The target is a protein from Peribacillus annotated as photosystem reaction center subunit H, or possibly one domain of it.

Target sequence: MIQQWKTFQHIYLRDERNNKNVRKGGMTLRTFSVLKGMPVFTIKGERIGTVHDLSISEAGQVTGLVIHQQALFKRSFHLTLDDISSYGPDGIVIIQQESTPKKVPDDSIWLTKDEVLGRMLLSEMGEELGLLQDVYFREKMGTIIAYETTDGFFSETTVIESKQPPTLGKDTIIVSVYEQ

The site consists mainly of strands and loops. Leu117, Gly118, Met120, Leu131 and Phe153 offer nonpolar surface, with the acidic Glu115, Glu128, Asp151 and Asp171 and the basic Arg119 nearby. The binder is a 68-residue minibinder with three helices.

Starting design: MEEERRRFEELLREAYGLADEIRRNGKTPRTKARLRQAIFVMRRIVEETGDEELRRELERIVAEAMAL

Predicted structure:
């Protein structure tokens, strides 16, 4: 089973036709690891903070970014995916001209604060797929379509594709996976 | 920093407790998964903080876990 998941990783990430189709189809993929630590700016260039975490609904969909304002205080505030104008190489630009901090919703699940990263992924048949290291999600809709996992003591990662939202359990995550 | 260190120390105590449990009673899927998860979170804390003391502690528990 692990070898089949590594084969899926090759198909998903190394097949330029598939990667180009996903990206060129207007469904740009983002990962938390790339976004973590990125500065966030208003459309007028005001720096409002740094990406700290990813918010996820109970239904397993990315809802937004948790931002830390690092200038004076460790305050968290929320940007929904609709707040984001662009993901640039040096930062994220939001659609607002001025900072209007919003509280992170009480029912939000935080990818790192709630320790979703590190949970064991299981297939629907109960097979251990590895510990969750990262998620690939569509930047506009927040649909999680792939998972980066690790199964060794911190050496290699595997990417597992899923067509369905995950089921977020307290200690595990159940994902619907491709068999091939 | 203080919050991250406190969480690391909680995880470290849990990891050593799990290692002791495994030595006494053998591995179970539950103890194996919990130990791996604790180590994963500790590693992220070390990476985010850059704390060398925590890194050394992480290396010790990883070595112990690998010997189980």
């Amino acid at each position: 089973m692990i070898q089949q998941w590594k084969t899926f990783q090759h198909i998903y990430l190394r097949d330029e036709r598939n990667n180009k189709n996903v990206r060129k189809g207007g469904m740009t993929l983002r990962t938390f690891s790339v976004l973590k630590g990125m500065p966030v700016f208003t459309i007028k260039g005001e720096r409002i903070g740094t990406v700290h975490d990813l918010s996820i609904s109970e239904a397993g969909q990315v809802t937004g970014l948790v931002i830390h304002q690092q200038a004076l205080f460790k305050r968290s505030f929320h940007l929904t995916l609709d707040d984001i104008s662009s993901y640039g190489p040096d930062g994220i630009v939001i659609i607002q001209q001025e900072s209007t901090p919003k509280k992170v919703p009480d029912d939000s699940i935080w990818l790192t604060k709630d320790e979703v990263l590190g949970r064991m992924l299981l297939s629907e048949m109960g097979e251990e797929l590895g510990l969750l290291q990262d998620v690939y999600f569509r930047e506009k809709m927040g649909t999680i379509i792939a998972y980066e996992t690790t199964d060794g003591f911190f050496s290699e990662t595997t990417v597992i594709e899923s067509k369905q939202p995950p089921t977020l359990g307290k200690d595990t995550i159940i994902v619907s996976v491709y068999e091939q | 920093m203080e919050e991250e260190r406190r969480r690391f120390e909680e995880l470290l105590r849990e990891a050593y407790g799990l290692a002791d449990e495994i030595r006494r009673n053998g591995k179970t899927p539950r103890t194996k998964a919990r130990l791996r998860q604790a180590i994963f979170v500790m590693r992220r804390i070390v990476e985010e903080t850059g704390d060398e003391e925590l890194r050394r502690e992480l290396e010790r528990i990883v070595a112990e876990a690998m010997a189980l």

All structures and outcomes described here come from computation, and none was measured experimentally. Swaps are always in the binder, and residues numbered above 68 always belong to the target.

## Variant 1: M1W/V41R/V62L/A65W

In the starting design, Val41 on helix 2 rests against the target's Glu115, and Ala65 on helix 3 against Phe153. Met1 and Val62 make no lasting contact. Together, the four swaps are predicted to be neutral and are not kept. Arg41 forms a salt bridge and a backbone hydrogen bond with Glu115 but lies near the like-charged Arg119. Leu62 and Trp65 contact Phe153 while Met66 loses it, so gains and losses may cancel.

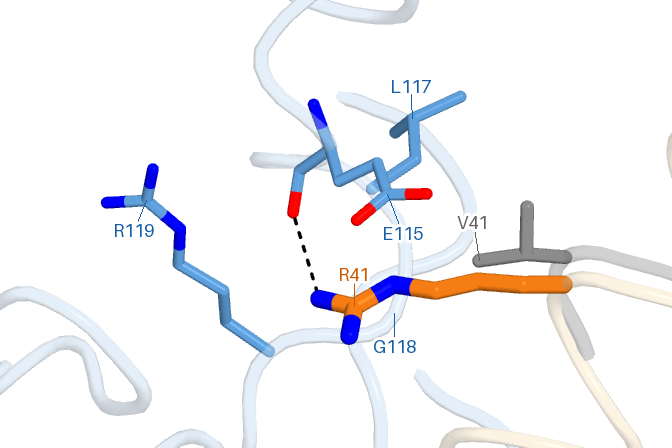
V41R beside Glu115 and Arg119, with the old side chain in gray, the new one in orange and target residues in blue. In every panel, a dashed line is a polar contact in that particular model; the discussion ignores those that don't recur across predictions.

## Variant 2: Q37R

Gln37, on helix 2, lies against the target's Gly118 and Arg119. With arginine here, the modelled interface deteriorates. No reliable binding pose emerges, so the cause is uncertain, although a positive charge near Arg119 may be hard to accommodate in this design.

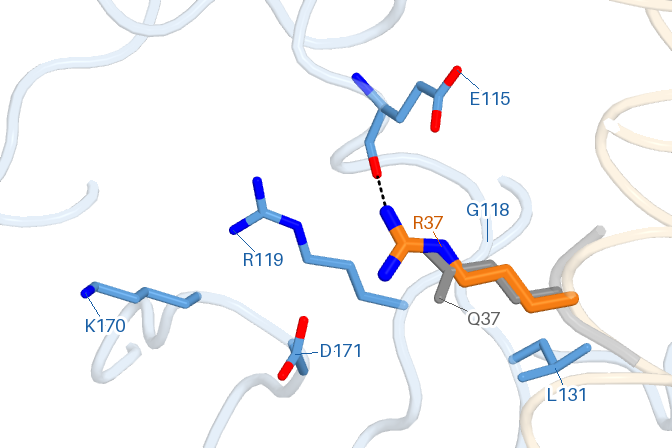
Q37R with the target's Glu115, Gly118 and Arg119.

## Variant 3: R36H

The binder's Arg36 stretches from helix 2 across Leu131 and Phe153. Histidine scores below it, and the binder can no longer be placed with confidence. The shorter, mostly neutral ring probably lacks arginine's reach.

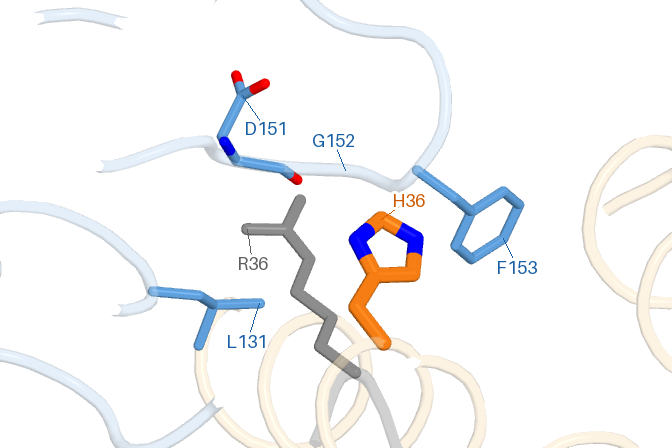
R36H with the target's Leu131, Asp151 and Phe153.

## Variant 4: F40S

Phe40, in the middle of helix 2, covers the target's Leu117, Gly118, Leu131, Gln133 and Thr150. Serine is predicted to diminish binding sharply. The pose becomes uncertain, plausibly because a small polar side chain leaves this patch unfilled.

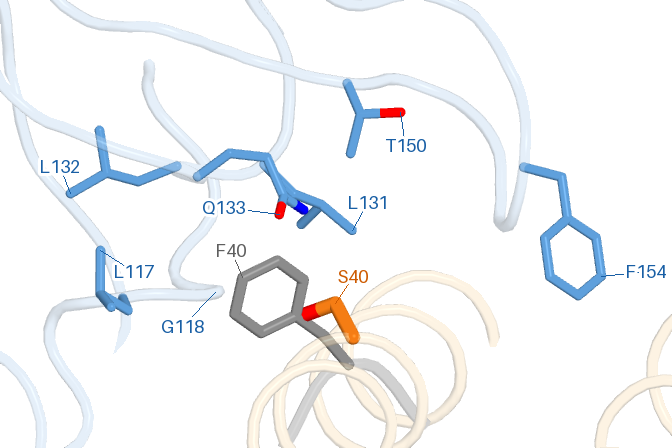
F40S with the target's Leu117, Gly118, Leu131, Gln133 and Thr150.

## Variant 5: R36F

Phenylalanine replaces the arginine that contacts Leu131 and Phe153. The result is a large predicted loss, with no dependable pose. A ring might seem suited to these nonpolar neighbors, but arginine's flexibility and its charge near the target's Asp151 may matter more.

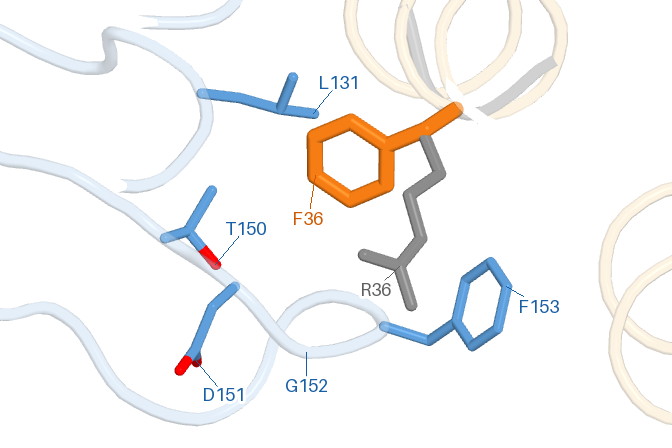
R36F, laid onto the earlier design's pose, with Leu131, Asp151 and Phe153.

## Variant 6: V41L

Val41, which touches Glu115, is now swapped alone for leucine. The modelled interface improves, and this becomes the best design so far. Leu41 retains the contact. Elsewhere, the binder's Glu3 and Arg30 form salt bridges with Lys74 and Asp171, and Gln37 hydrogen-bonds to the Leu117 backbone. Leucine's longer reach and greater helix propensity may help seat helix 2.

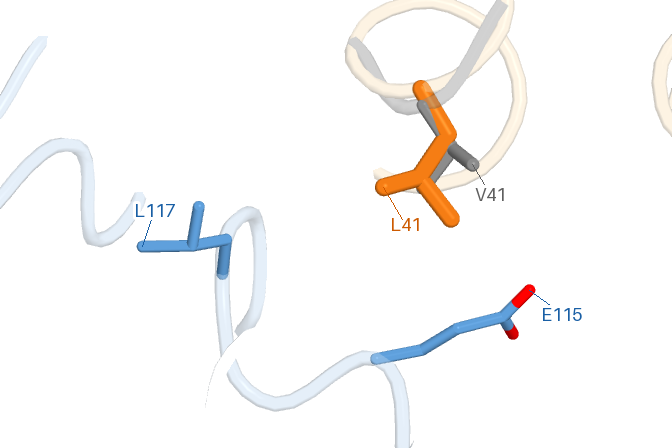
V41L with the target's Glu115 and Leu117.

## Variant 7: R44K

In the Leu41 design, Arg44 of helix 2 leans on the target's Leu117. Lysine scores about level with it and is not adopted. It only grazes Leu117, and the Glu3–Lys74 salt bridge disappears, suggesting that neither contact is decisive.

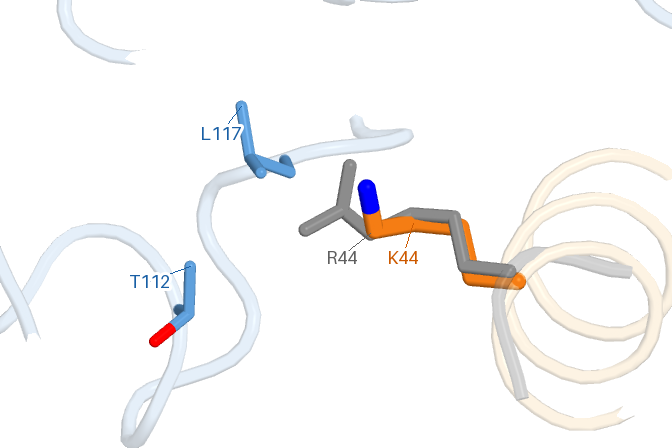
R44K with the target's Thr112 and Leu117.

## Variant 8: M1R

Met1, at the binder's N-terminus, has no persistent target contact. Arginine leaves predicted binding essentially unchanged and is set aside. It finds no partner either. The salt bridges from Glu3 and Arg30 both lapse, so they appear to be dispensable.

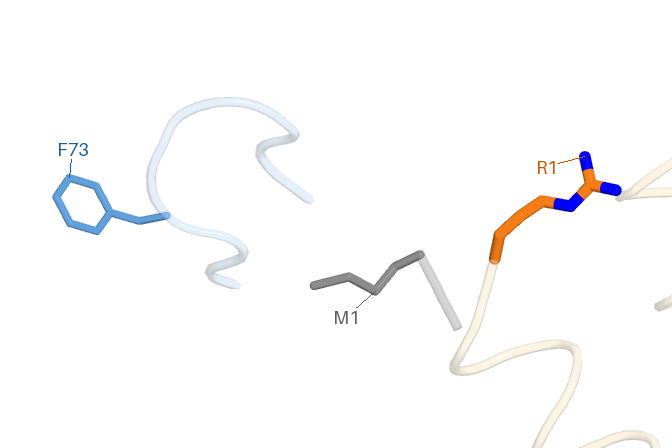
M1R with the target's Phe73.

## Variant 9: G17E/Q37R/F40K/M66E

Gly17 on helix 1 has no regular contact, whereas Gln37 hydrogen-bonds to the Glu115 and Leu117 backbone. Phe40 covers the patch around Gly118, and Met66 on helix 3 meets Phe153. The variant scores far below the best design so far and has no reliable pose. Placing charges at two nonpolar contacts is a likely cause, but the swaps cannot be separated.

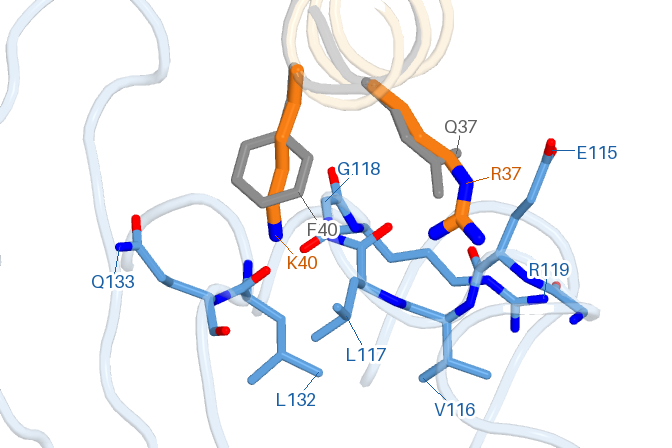
F40K and Q37R, laid onto the earlier design's pose, with Glu115, Leu117, Gly118 and Arg119.

## Variant 10: E9R/R36H/Q37R/M66E

In the Leu41 design, Arg36 forms a salt bridge with Glu128, contacts Leu131 and hydrogen-bonds to the Asp151 backbone. Gln37 and Met66 sit as just described, and Glu9 on helix 1 has no lasting partner. This combination is predicted to be strongly deleterious, and its placement is uncertain. R36H and Q37R each weakened the modelled starting interface, so either could contribute, as could a charge beside Phe153.

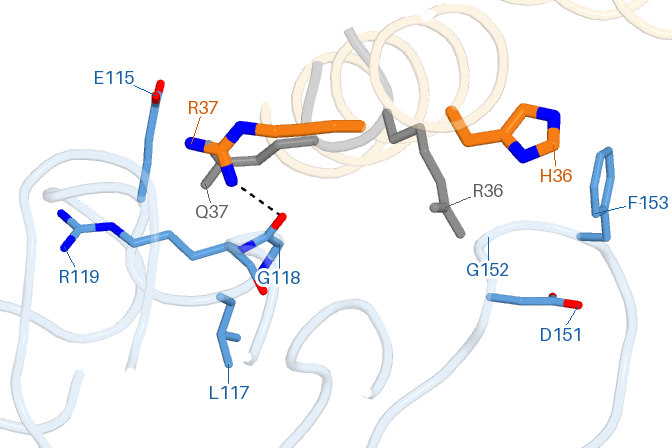
Q37R and R36H with the target's Glu115, Arg119, Asp151 and Phe153.

## Variant 11: R30F/R34W/R36I/L41M

All four swaps lie on helix 2. Arg30, Arg34 and Arg36 pair with Asp171, Glu115 and Glu128, respectively, and Leu41 touches Glu115. The modelled interface deteriorates severely, leaving no trustworthy pose. Nonpolar side chains cannot replace these salt bridges, which probably makes the helix a poorer match for the site's acidic residues.

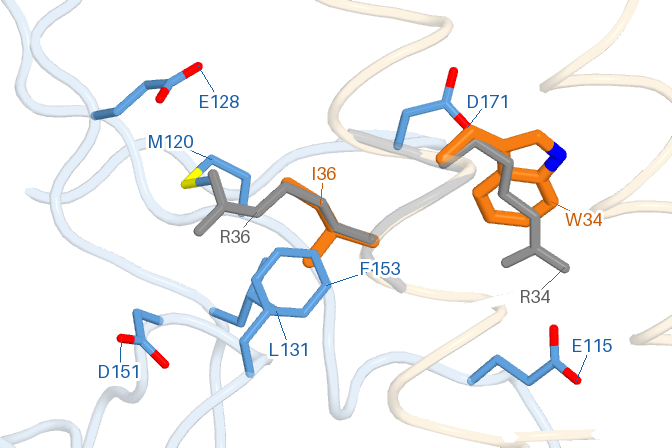
R36I and R34W, laid onto the earlier design's pose, with Glu115, Glu128, Leu131 and Asp151.

## Variant 12: E3K/L11Y/R36F/L41P

On helix 1, Glu3 pairs with Lys74 and Leu11 brushes Glu115. On helix 2, Arg36 engages Glu128, Leu131 and Asp151, and Leu41 meets Glu115. The swaps are predicted to diminish binding. The binder shifts, with Phe36 against Leu131 and Phe153 and the other new residues out of steady contact. Salt bridges from the binder's Arg7, Arg30 and Lys32 are lost. Proline may distort helix 2, and the added packing on Phe153 evidently does not compensate.

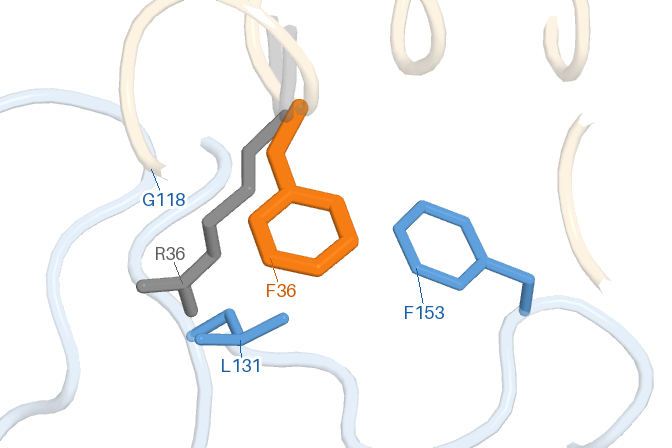
R36F, with the old binder laid onto the new pose, beside Gly118, Leu131 and Phe153.

## Variant 13: V62I

In the best design so far, Val62 on helix 3 contacts Phe153. Isoleucine brings neither a predicted gain nor a loss, and valine stays. Ile62 touches the ring only lightly, while the binder's Ile39 packs against it and Arg43 hydrogen-bonds to that residue's backbone. Neighboring side chains seem able to share this surface.

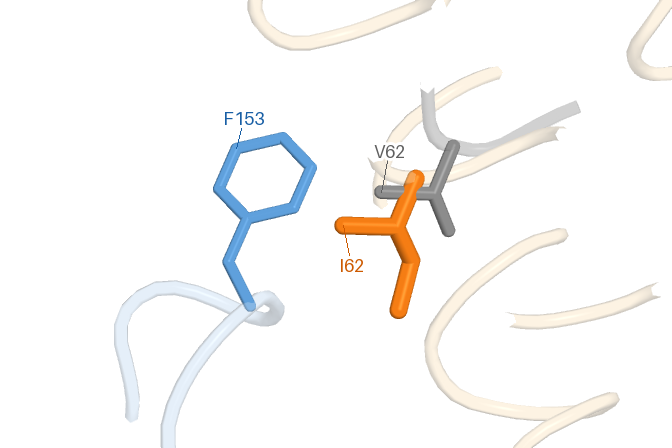
V62I with the target's Phe153.

## Variant 14: F40K

Lysine alone replaces Phe40, which contacts Leu117, Gly118, Gln133 and Thr150. It scores far below phenylalanine and yields no confident placement. Together with the serine result, this suggests that the patch needs nonpolar bulk. The swap could by itself account for the outcome of variant 9.

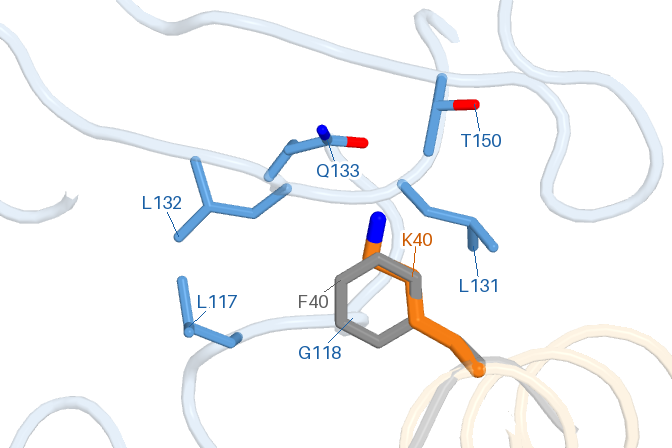
F40K, laid onto the earlier design's pose, with Leu117, Gly118, Gln133 and Thr150.

## Variant 15: A33W

Ala33, early in helix 2, makes only slight contact with the target's Met120. Tryptophan is predicted to boost binding and joins Leu41 in the best design so far. Its indole lies against Met120, Leu122, Glu128 and Thr172 and hydrogen-bonds to Glu128. A broad ring with a hydrogen-bond donor appears well suited to this partly nonpolar, partly acidic surface.

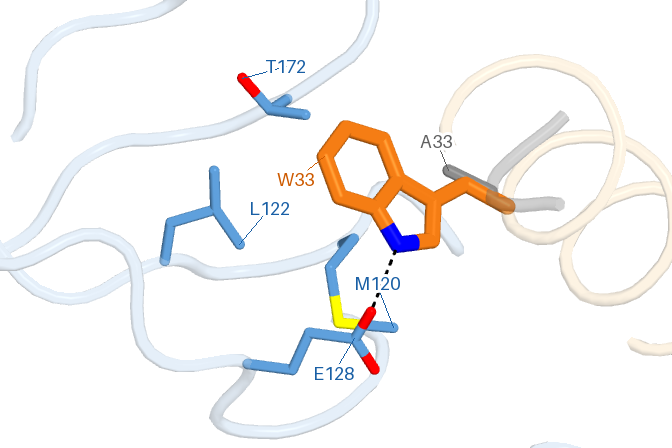
A33W with the target's Met120, Leu122, Glu128 and Thr172.

## Variant 16: W33L

Leucine replaces the tryptophan that spans Met120, Leu122, Glu128 and Thr172. The swap is a predicted loss, so Trp33 stays. Leu33 reaches only Met120 and cannot donate a side-chain hydrogen bond, and the salt bridges from the binder's Lys32 and Arg34 also vanish. Hydrophobicity alone therefore seems insufficient here.

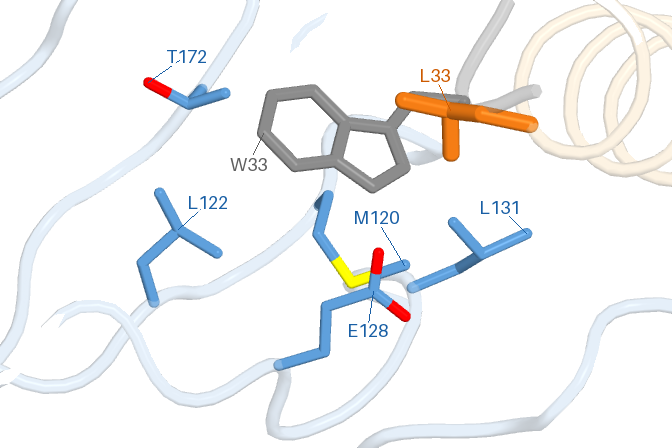
W33L with the target's Met120, Leu122, Glu128 and Thr172.

## Variant 17: R6E/E9R/P29N/Q37R

Arg6 and Glu9 on helix 1 and Pro29 at the start of helix 2 have no lasting target contacts. Gln37 lies against Gly118 and Arg119 and hydrogen-bonds to the Glu115 and Leu117 backbone. The combination is predicted to be beneficial, and all four swaps are kept.

Asn29 hydrogen-bonds to Glu128, and Arg37 forms a salt bridge with Glu115 despite remaining near Arg119. Trp33 moves from Leu122 toward Gly130, Leu131 and Asp151, while Glu6 and Arg9 find no partner. No single swap can take the credit. Because Q37R was unfavorable in the starting design, Arg37 may depend on support from Trp33 or Asn29, or may simply be carried by the other swaps.

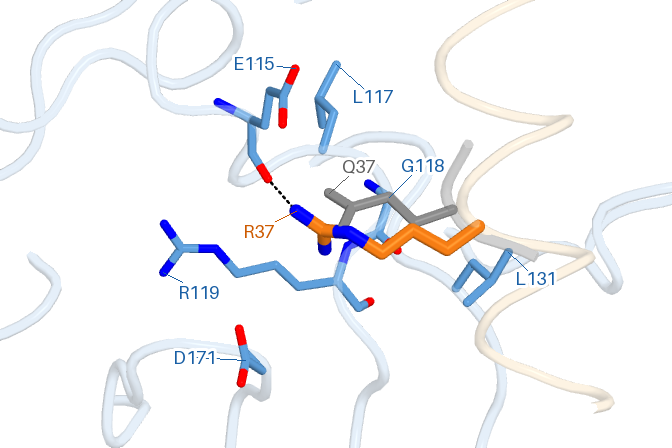
Q37R with the target's Glu115, Gly118 and Arg119.

## What the predictions favor

Variant 17 is the best design overall. It carries R6E/E9R/P29N/A33W/Q37R/V41L, scores far above the starting design and has a confidently modelled interface.

Final design: MEEERERFRELLREAYGLADEIRRNGKTNRTKWRLRRAIFLMRRIVEETGDEELRRELERIVAEAMAL

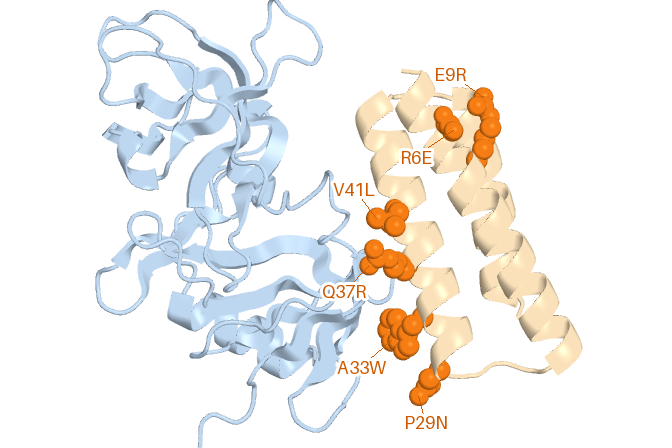
The final complex, with the target in pale blue, the binder in pale orange and side chains that differ from the start as orange spheres.

The predictions favor an interface carried by helix 2. Position 40 needs a bulky nonpolar side chain over Leu117 and Gly118, as phenylalanine provides. Position 33 prefers tryptophan, which covers Met120 and hydrogen-bonds to Glu128. Position 36 prefers a long, positive arginine, which in the final model engages Asp151 and Phe153. At position 41, leucine is favored over valine.

Around this core, polar groups meet the target's acids, with Asn29 at Glu128 and Arg7 and Arg37 at Glu115, although the support for Asn29 and Arg37 comes only from a combined variant. The binder's Glu48 pairs with the target's Lys36, and Ile39, Ala65 and Met66 give Phe153 nonpolar cover. The swaps tried at positions 1, 44 and 62 make little predicted difference.

The models argue against serine or lysine at position 40, histidine or phenylalanine at 36, smaller side chains at 33, and Arg37 on its own in the starting design. Less directly, they also disfavor proline in the middle of helix 2, a charge at position 66, and replacing several of helix 2's arginines with nonpolar residues.